# Redesigning a minibinder against a PemK/MazF family toxin

The target is a bacterial PemK/MazF family toxin from a type II toxin-antitoxin system.

Target sequence: MISKIHFLKRGDIVLVPFPFTDLSSTKVRPAVIVSSDPQKNDVIIAFISSVTDNIHACDVLLKNSDPHFAITGLKKESVFKMDKILTIASILIARKLGHTHASFHPKLDQALKTALDLR

Starting binder sequence: MSLEERLDEILKLGREKNWSAEEVLQFMSGIYAESEESEETFLKLLKEYGFDISNLSIEEEDGDIEVKFTVTKFNPKIFNEAFKKRFGQ

Folding the sequences together gives this model.
Amino acid sequence: MISKIHFLKRGDIVLVPFPFTDLSSTKVRPAVIVSSDPQKNDVIIAFISSVTDNIHACDVLLKNSDPHFAITGLKKESVFKMDKILTIASILIARKLGHTHASFHPKLDQALKTALDLR
Amino acid sequence: MSLEERLDEILKLGREKNWSAEEVLQFMSGIYAESEESEETFLKLLKEYGFDISNLSIEEEDGDIEVKFTVTKFNPKIFNEAFKKRFGQ
């Protein structure tokens, strides 16, 4: 299972642990791979949230009615928060859930450009 | 990679990034939560890194996986020596 993390690519959806400020708990949250560098052991991710109220210009909604929802491995309607990006070591990825369909990528790209103030 | 190998890599990364012992434990618990290994195996491995925990639970909540535990003992001497013991340095 864990050995398949080495084949991460843009658009893959993964689970990533996040520490809390206290020692007693952590959360594992979904994220989408924004970019990966096979020469490095790092990936850039953007976080995914199941909270669908208050959608901003950098957010992309994936509805559970989307014909490509099932391949993502997400359990419910979700918001891709393209301004909530982070570089992490790929060893920190706990599991791959699935991936986004290529038809969704232009929306992610535009949201990312908006988040980074690119034209 | 086995769970043990992944936890060793987290220890190594934590040393490189100057993470606290708390951060190392939290990342290790997150990796365990999505592994196929038993709780018994995880708790045994944690003792080798200097951590004793109890009341470990893994629950799904609103698309997130929440891992909870109580740290009952932390041995900083074992933790600080764990990298040398496991990587030979």

Every structure and every effect on binding described here is computed by a predictive model, not measured.

## F69W

Binder F69 sits in the loop after strand 3, where it touches target S24 and forms a main-chain hydrogen bond with it. Our model estimates that swapping it for tryptophan boosts binding, so this mutant becomes the parent sequence, on which further swaps are made and judged. W69 keeps the hydrogen bond and spreads across target S24, S25 and T26. The larger ring probably helps by covering more of that segment.

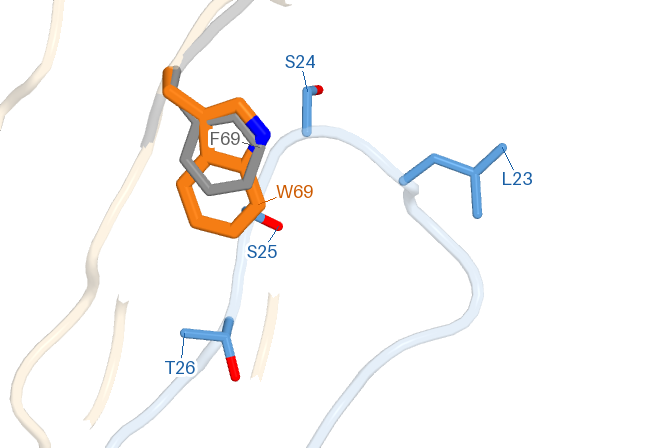
F69W beside target S24, S25 and T26, with the old side chain in gray, the new one in orange and target residues in blue. Each close-up shows one of several predicted models, with close polar atoms joined by dashes; the text counts only contacts that most of the models share.

## E22D

Binder E22, on helix 2, rests against target L23. Were the binder to take on E22D, we would expect essentially no change in binding, so the parent sequence stays. Aspartate reaches the same leucine, suggesting that glutamate's extra methylene adds little.

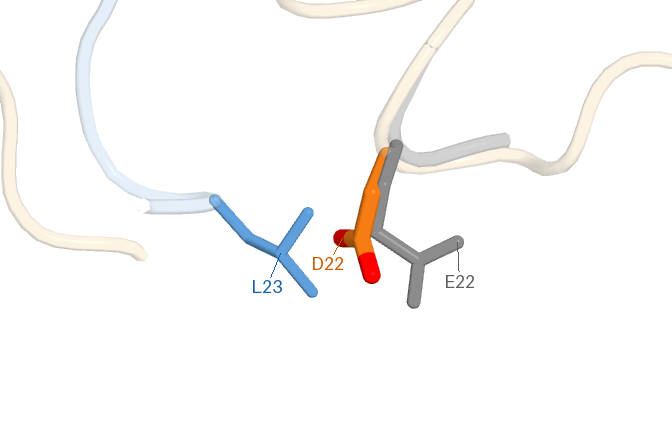
E22D next to target L23.

## E34N + D64K + K68L

Binder E34, on helix 2, lies against target L15 and A94 and forms a salt bridge with R95. On strand 3, binder D64 pairs with target R29, and binder K68 touches target S25. According to the structural model, these swaps sharply decrease binding, and they are dropped.

The mutant cannot be placed reliably on the target, so there are no new contacts to read. A lysine facing target R29 could be repelled, but the three swaps cannot be separated.

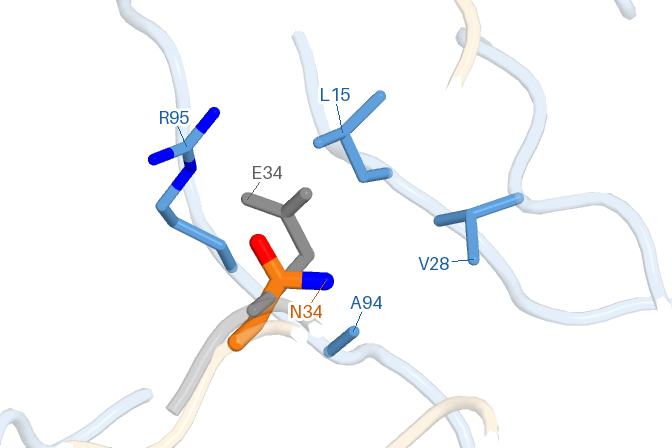
E34N with target L15, V28, A94 and R95.

## Q26R + D62N + K68S

From helix 2, binder Q26 touches target P19 and T26 and hydrogen-bonds to the backbone of F20, D22 and S25. Binder D62, in a loop, makes a backbone hydrogen bond to target S50, while binder K68 meets target S25. Our model estimates that this combination greatly diminishes binding, and the parent sequence is retained.

Again, no dependable bound arrangement emerges. Arginine may fit poorly where glutamine's amide meets the target backbone, though either other swap could contribute.

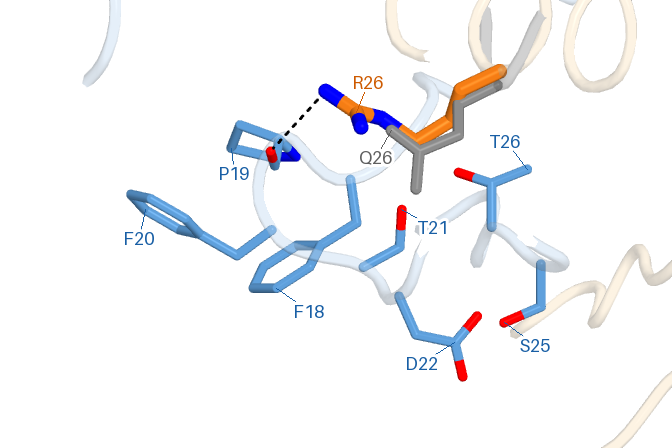
Q26R among target P19, F20, D22, S25 and T26.

## F27Y + I65P

Binder F27, on helix 2, sits against target P17, P19 and L92, and binder I65 pairs its main chain with target V28. With F27Y + I65P, the predicted result is a loss of binding, so the mutant is set aside.

Y27 keeps the same neighbors. P65 retains a backbone bond and now touches target V28, while binder E60 loses its packing against target K75. These contacts hardly explain the loss, although proline, with its constrained backbone and missing NH, may strain strand 3.

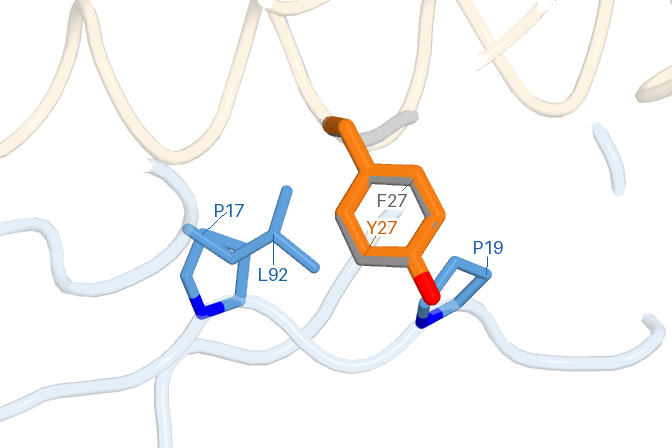
F27Y against target P17, P19 and L92.

## E9Q + E34V + W69Y

Binder E9, on helix 1, only grazes target I91. Binder E34 contacts target L15, A94 and R95, and binder W69 covers target S24 through T26. The structural model predicts that the three swaps together increase binding, and all enter the parent sequence.

Q9 remains peripheral, and Y69 retreats to target S24. V34 keeps its neighbors but gives up the salt bridge. Elsewhere, binder D64 gains a salt bridge to target K27, and binder Q26 slips off target T26. Valine may suit the nonpolar surface of target L15 and A94, but its share of the gain is unknown.

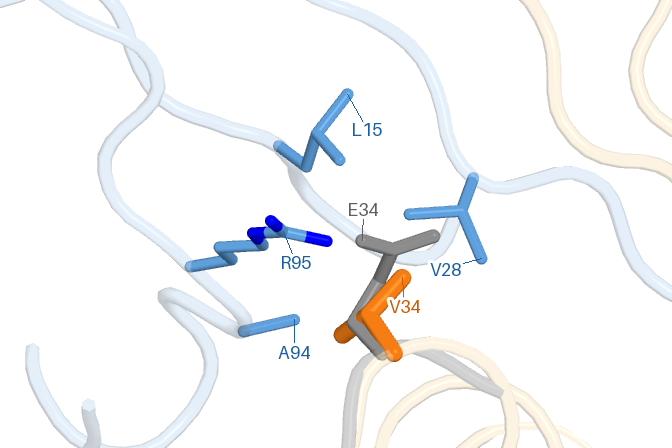
E34V facing target L15, V28, A94 and R95.

## F27Y + E66I + Y69W

Binder F27 touches target P17, P19 and L92, binder E66 on strand 3 lies along target K27, and binder Y69 meets target S24. Our model estimates that these swaps boost binding, making this mutant the parent sequence.

W69 regains target S25 and T26, while Y27 and I66 keep their predecessors' partners. Binder R6 loses a hydrogen bond to the backbone of target I91. Tryptophan's wider reach is a plausible contributor, given F69W, though it is not isolated here. The success with Y27 also points toward proline as the earlier trouble in F27Y + I65P.

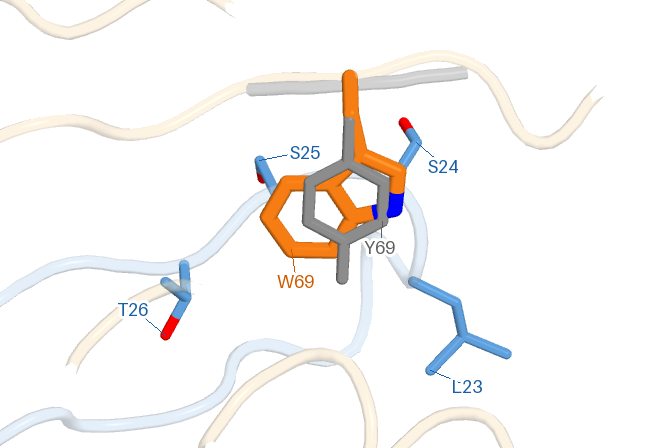
Y69W alongside target S24, S25 and T26.

## L13I

Binder L13 projects from helix 1 onto target A89, I91 and L92. Were it to become isoleucine, the expected result would be weaker binding, so leucine stays. I13 reaches only target I91, although binder R6 recovers its bond to that residue's backbone. Branching closer to the main chain probably leaves isoleucine the wrong shape to span this hydrophobic patch.

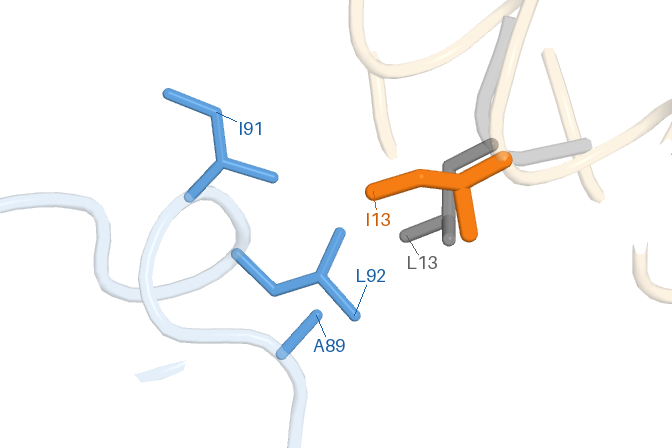
L13I with target A89, I91 and L92.

## E22F + Q26I + D64Q

Binder E22 touches target L23, binder Q26 bonds to the backbone of target F20, D22 and S25, and binder D64 forms salt bridges with target K27 and R29. According to the structural model, this mutant binds far more weakly, and it is discarded.

F22 still meets target L23, and binder I65 gains contact with target V28. I26 touches target P19 and T26 without the hydrogen bonds, and Q64 lies against both basic residues without pairing charges. Losing either set of polar interactions could account for the drop.

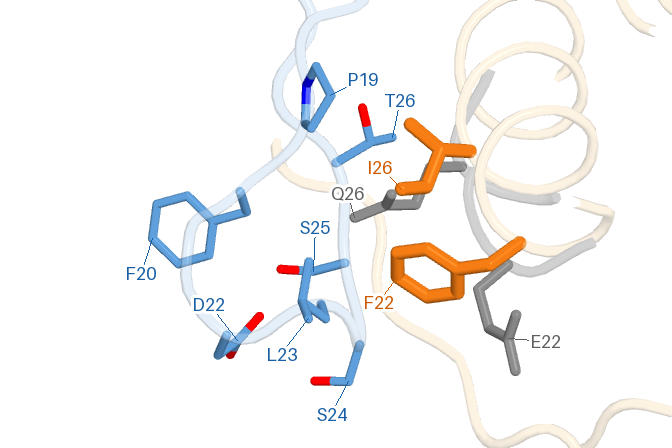
Q26I and E22F near target P19, F20, D22, L23, S25 and T26.

## G30K + V67A

Binder G30, on helix 2, is just within reach of target P17, T26, V28 and A94. Binder V67, on strand 3, meets target T26 through both packing and a main-chain hydrogen bond. Our model estimates a large loss of binding from the pair, and neither is kept.

K30 presses against target P17, T26 and V28, hydrogen-bonding to T26 and the backbone of F18 and K27. A67 retains only its backbone bond. Helix 1 contacts also shift, with binder R6 leaving target A94 and binder L13 leaving target A89. Burying a charge in a tight space, or losing valine's packing, may outweigh the new bonds.

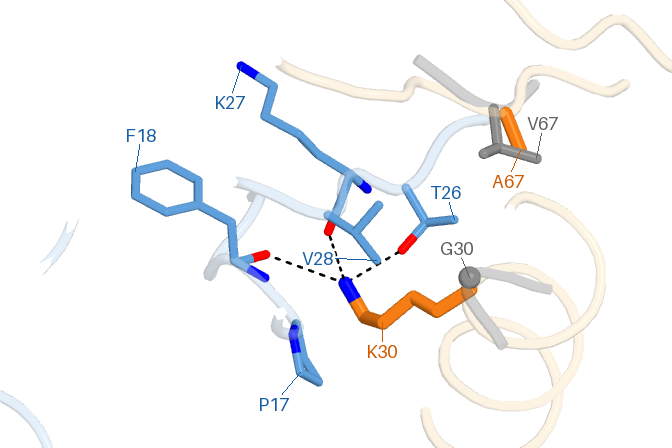
G30K and V67A with target P17, F18, T26, K27 and V28.

## L13Q + E22V + Q26L

Binder L13 covers target A89, I91 and L92, binder E22 touches target L23, and binder Q26 bonds to the target backbone nearby. Taking on these swaps would bring a steep predicted fall in binding, so the parent sequence stands.

V22 keeps its contact, but Q13 loses target L92, L26 makes none of glutamine's hydrogen bonds, and binder Y27 loses target P17. The chemistry looks doubly mismatched, with an amide on a greasy patch and a hydrocarbon facing polar backbone.

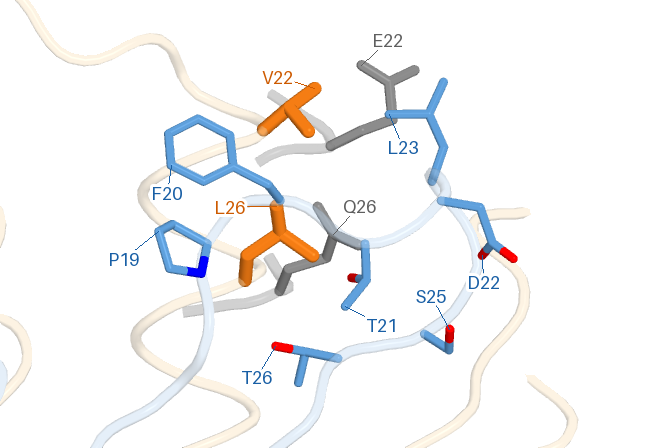
Q26L and E22V beside target P19, F20, D22, L23, S25 and T26.

## I65W

Binder I65 holds target V28 through a main-chain hydrogen bond. According to the structural model, I65W leaves binding about the same, and it is not adopted. W65 preserves the bond and adds packing against target L15 and V28, and binder V34 also reaches target V28. The backbone pairing seems to matter more here than side-chain bulk.

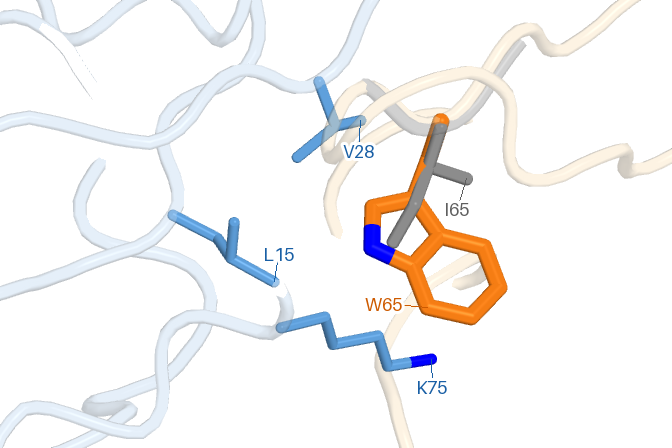
I65W near target L15, V28 and K75.

## E60K + I65V

Binder E60, on strand 2, forms a salt bridge with target K75, while binder I65 pairs with target V28. Our model estimates that these swaps do not appreciably change binding, so the parent sequence is unaltered. K60 has no lasting partner. V65 keeps the backbone bond and, along with binder V34, touches target V28. The salt bridge appears dispensable, unless the added packing offsets its loss.

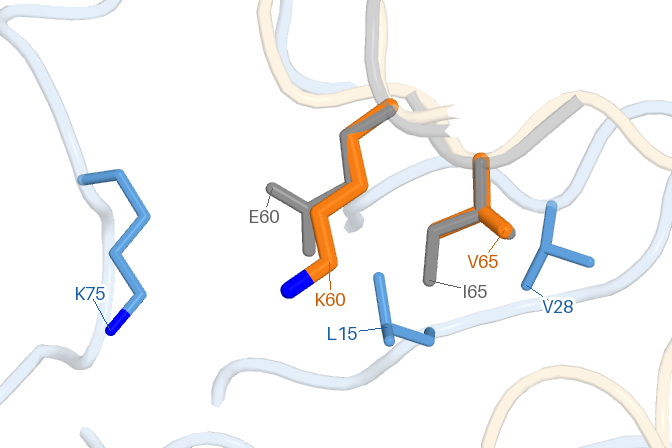
I65V and E60K with target L15, V28 and K75.

## M1E + Y27I + G30D

Binder M1 has no persistent target contact, binder Y27 lies on target P17, P19 and L92, and binder G30 skims the adjoining surface. Were the binder to take on all three swaps, the predicted loss of binding would be large, and none is carried forward.

E1 brushes target K4, and I27 retains only target P17. D30 lodges against target P17, T26 and V28, hydrogen-bonding to T26, while binder L13 and Q26 lose some packing. As with lysine, a charged side chain at position 30 may crowd the interface, and removing the aromatic ring could add to the cost.

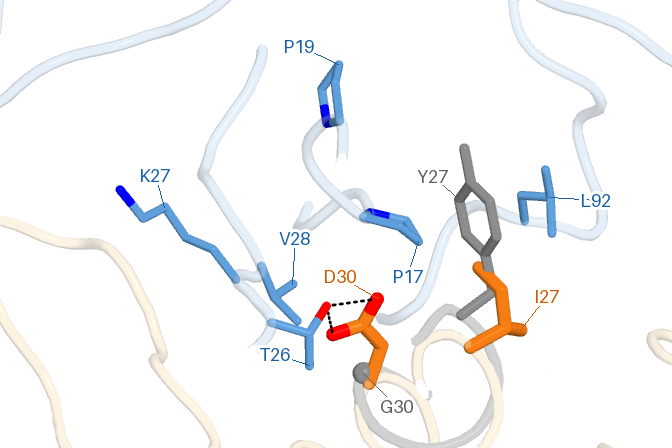
G30D and Y27I among target P17, P19, T26, V28 and L92.

## Q26R

Binder Q26 nestles against target P19, L23 and T26 and bonds to the backbone of F20, D22 and S25. According to the structural model, Q26R alone greatly decreases binding, so glutamine remains.

Arginine makes only glancing contacts and none of those bonds. Glutamine's compact amide can both donate and accept hydrogen bonds, which probably suits this bend in the target chain. That would also fit the poor predictions for the mutants carrying isoleucine or leucine here.

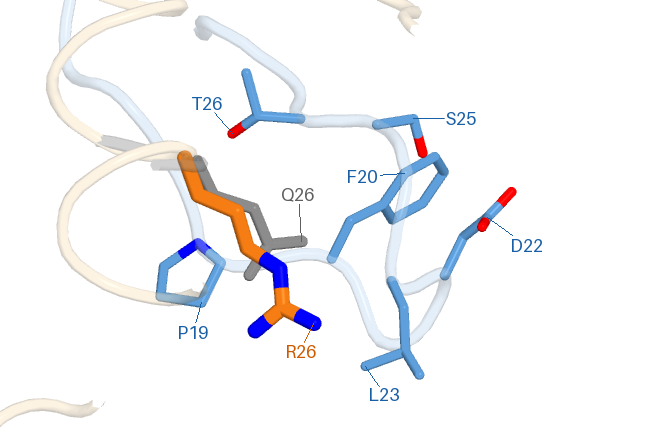
Q26R beside target F20, D22, L23, S25 and T26.

## E22D + E23L

On helix 2, binder E22 touches target L23, whereas binder E23 has no stable partner on the target. Our model estimates that the pair boosts binding, and both join the parent sequence.

Binder D22 keeps the existing contact, and the binder's new L23 settles onto target P19. Since E22D alone is neutral in an earlier background, the likelier source of the gain is leucine covering the nonpolar proline ring.

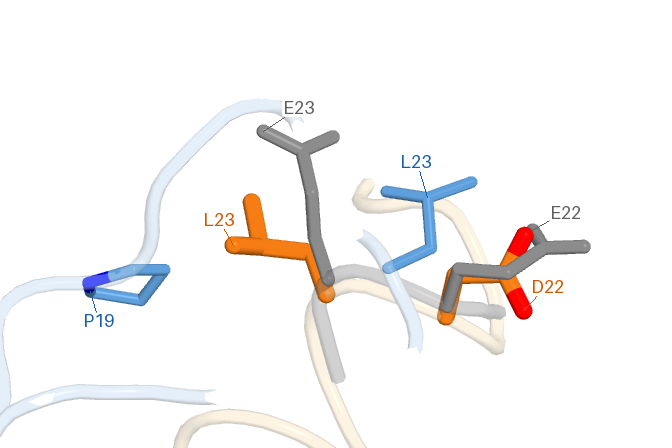
Binder swaps E22D and E23L with target P19 and L23.

## V34Y + V67S

Binder V34 contacts target L15, A94 and R95, and binder V67 lies against target T26. With these swaps, binding would be expected to fall a long way, so both valines stay.

Y34 trades target A94 for V28, and S67 keeps the backbone bond but loses its packing. On helix 1, binder Q9 gains target I91 while binder R6 stops packing against target A94. Tyrosine may be too bulky, but the lost packing at position 67 echoes V67A and is equally suspect.

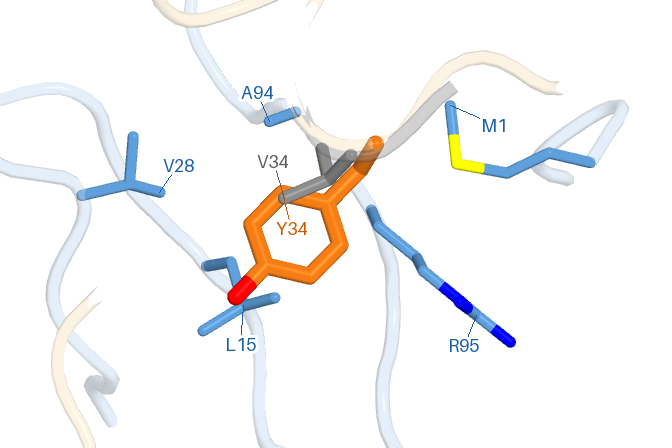
V34Y with target L15, V28, A94 and R95.

## W19F + S54E + S57T

Binder W19, in the loop before helix 2, touches target L92. Binder S54 and S57, on strands 1 and 2, make no sustained contact. The structural model finds binding largely unaffected by these swaps, and the parent sequence is kept.

None of the new side chains engages the target steadily. Binder Q9 and D62 pick up target I91 and V51 respectively, and binder R6 loses packing against target A94. The W19 contact may be minor, or these shifts may compensate.

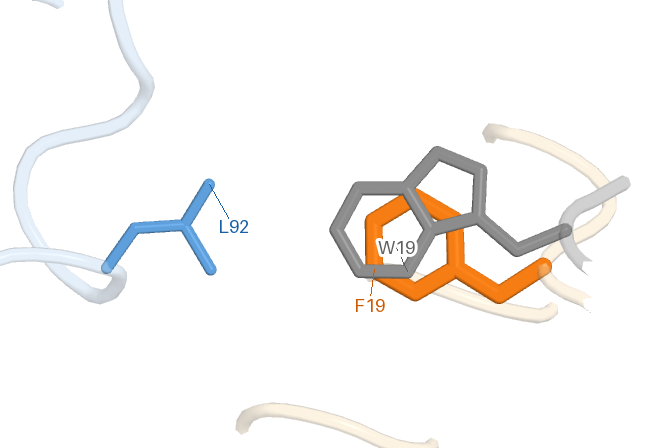
W19F near target L92.

## F83Y

Binder F83, on helix 4, has no regular contact with the target. Our model estimates that F83Y makes no real difference to binding, and it is not retained. Tyrosine finds no target partner either, so its hydroxyl presumably has nothing to add.

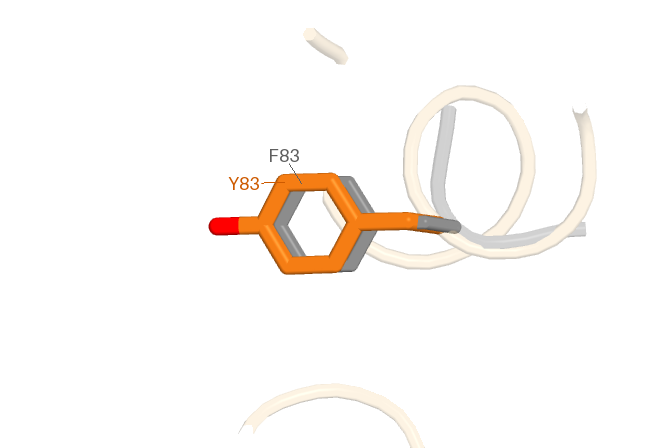
F83Y, with no target residue close enough to be drawn.

## The final design

The best design overall is the parent sequence established by E22D + E23L. It differs from the start by E9Q + E22D + E23L + F27Y + E34V + E66I + F69W and is predicted to bind far better, with a confidently modelled interface.

Final binder sequence: MSLEERLDQILKLGREKNWSADLVLQYMSGIYAVSEESEETFLKLLKEYGFDISNLSIEEEDGDIIVKWTVTKFNPKIFNEAFKKRFGQ

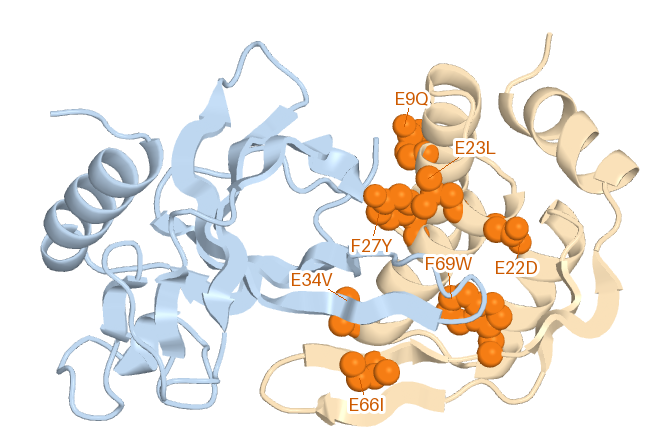
The final complex, with the target in pale blue, the binder in pale orange and the side chains that differ from the start as orange spheres.

## What this target wants from a binder

The predictions favor a binder that satisfies the target's exposed backbone. Glutamine at binder position 26 is the clearest preference, bonding to target F20, D22 and S25. Binder positions 65, 67 and 69 pair their main chains with target V28, T26 and S24. Position 65 accepts hydrophobic side chains of varied size, position 67 appears to want valine's packing, and position 69 favors tryptophan.

Around these bonds, the model favors nonpolar side chains of the right shape: leucine at binder position 13 against target I91 and L92, leucine at 23 on target P19, an aromatic ring at 27 over target P17, P19 and L92, and a compact residue such as valine at 34. Aspartate at 64 complements target R29. Except for position 13, these preferences rest on combined swaps and are less certain.

The predictions argue against replacing binder Q26 or putting isoleucine at 13. More tentatively, they disfavor proline in strand 3, a smaller side chain at 67, loss of the acid at 64, and a charged residue in place of G30, where helix 2 passes close to the target.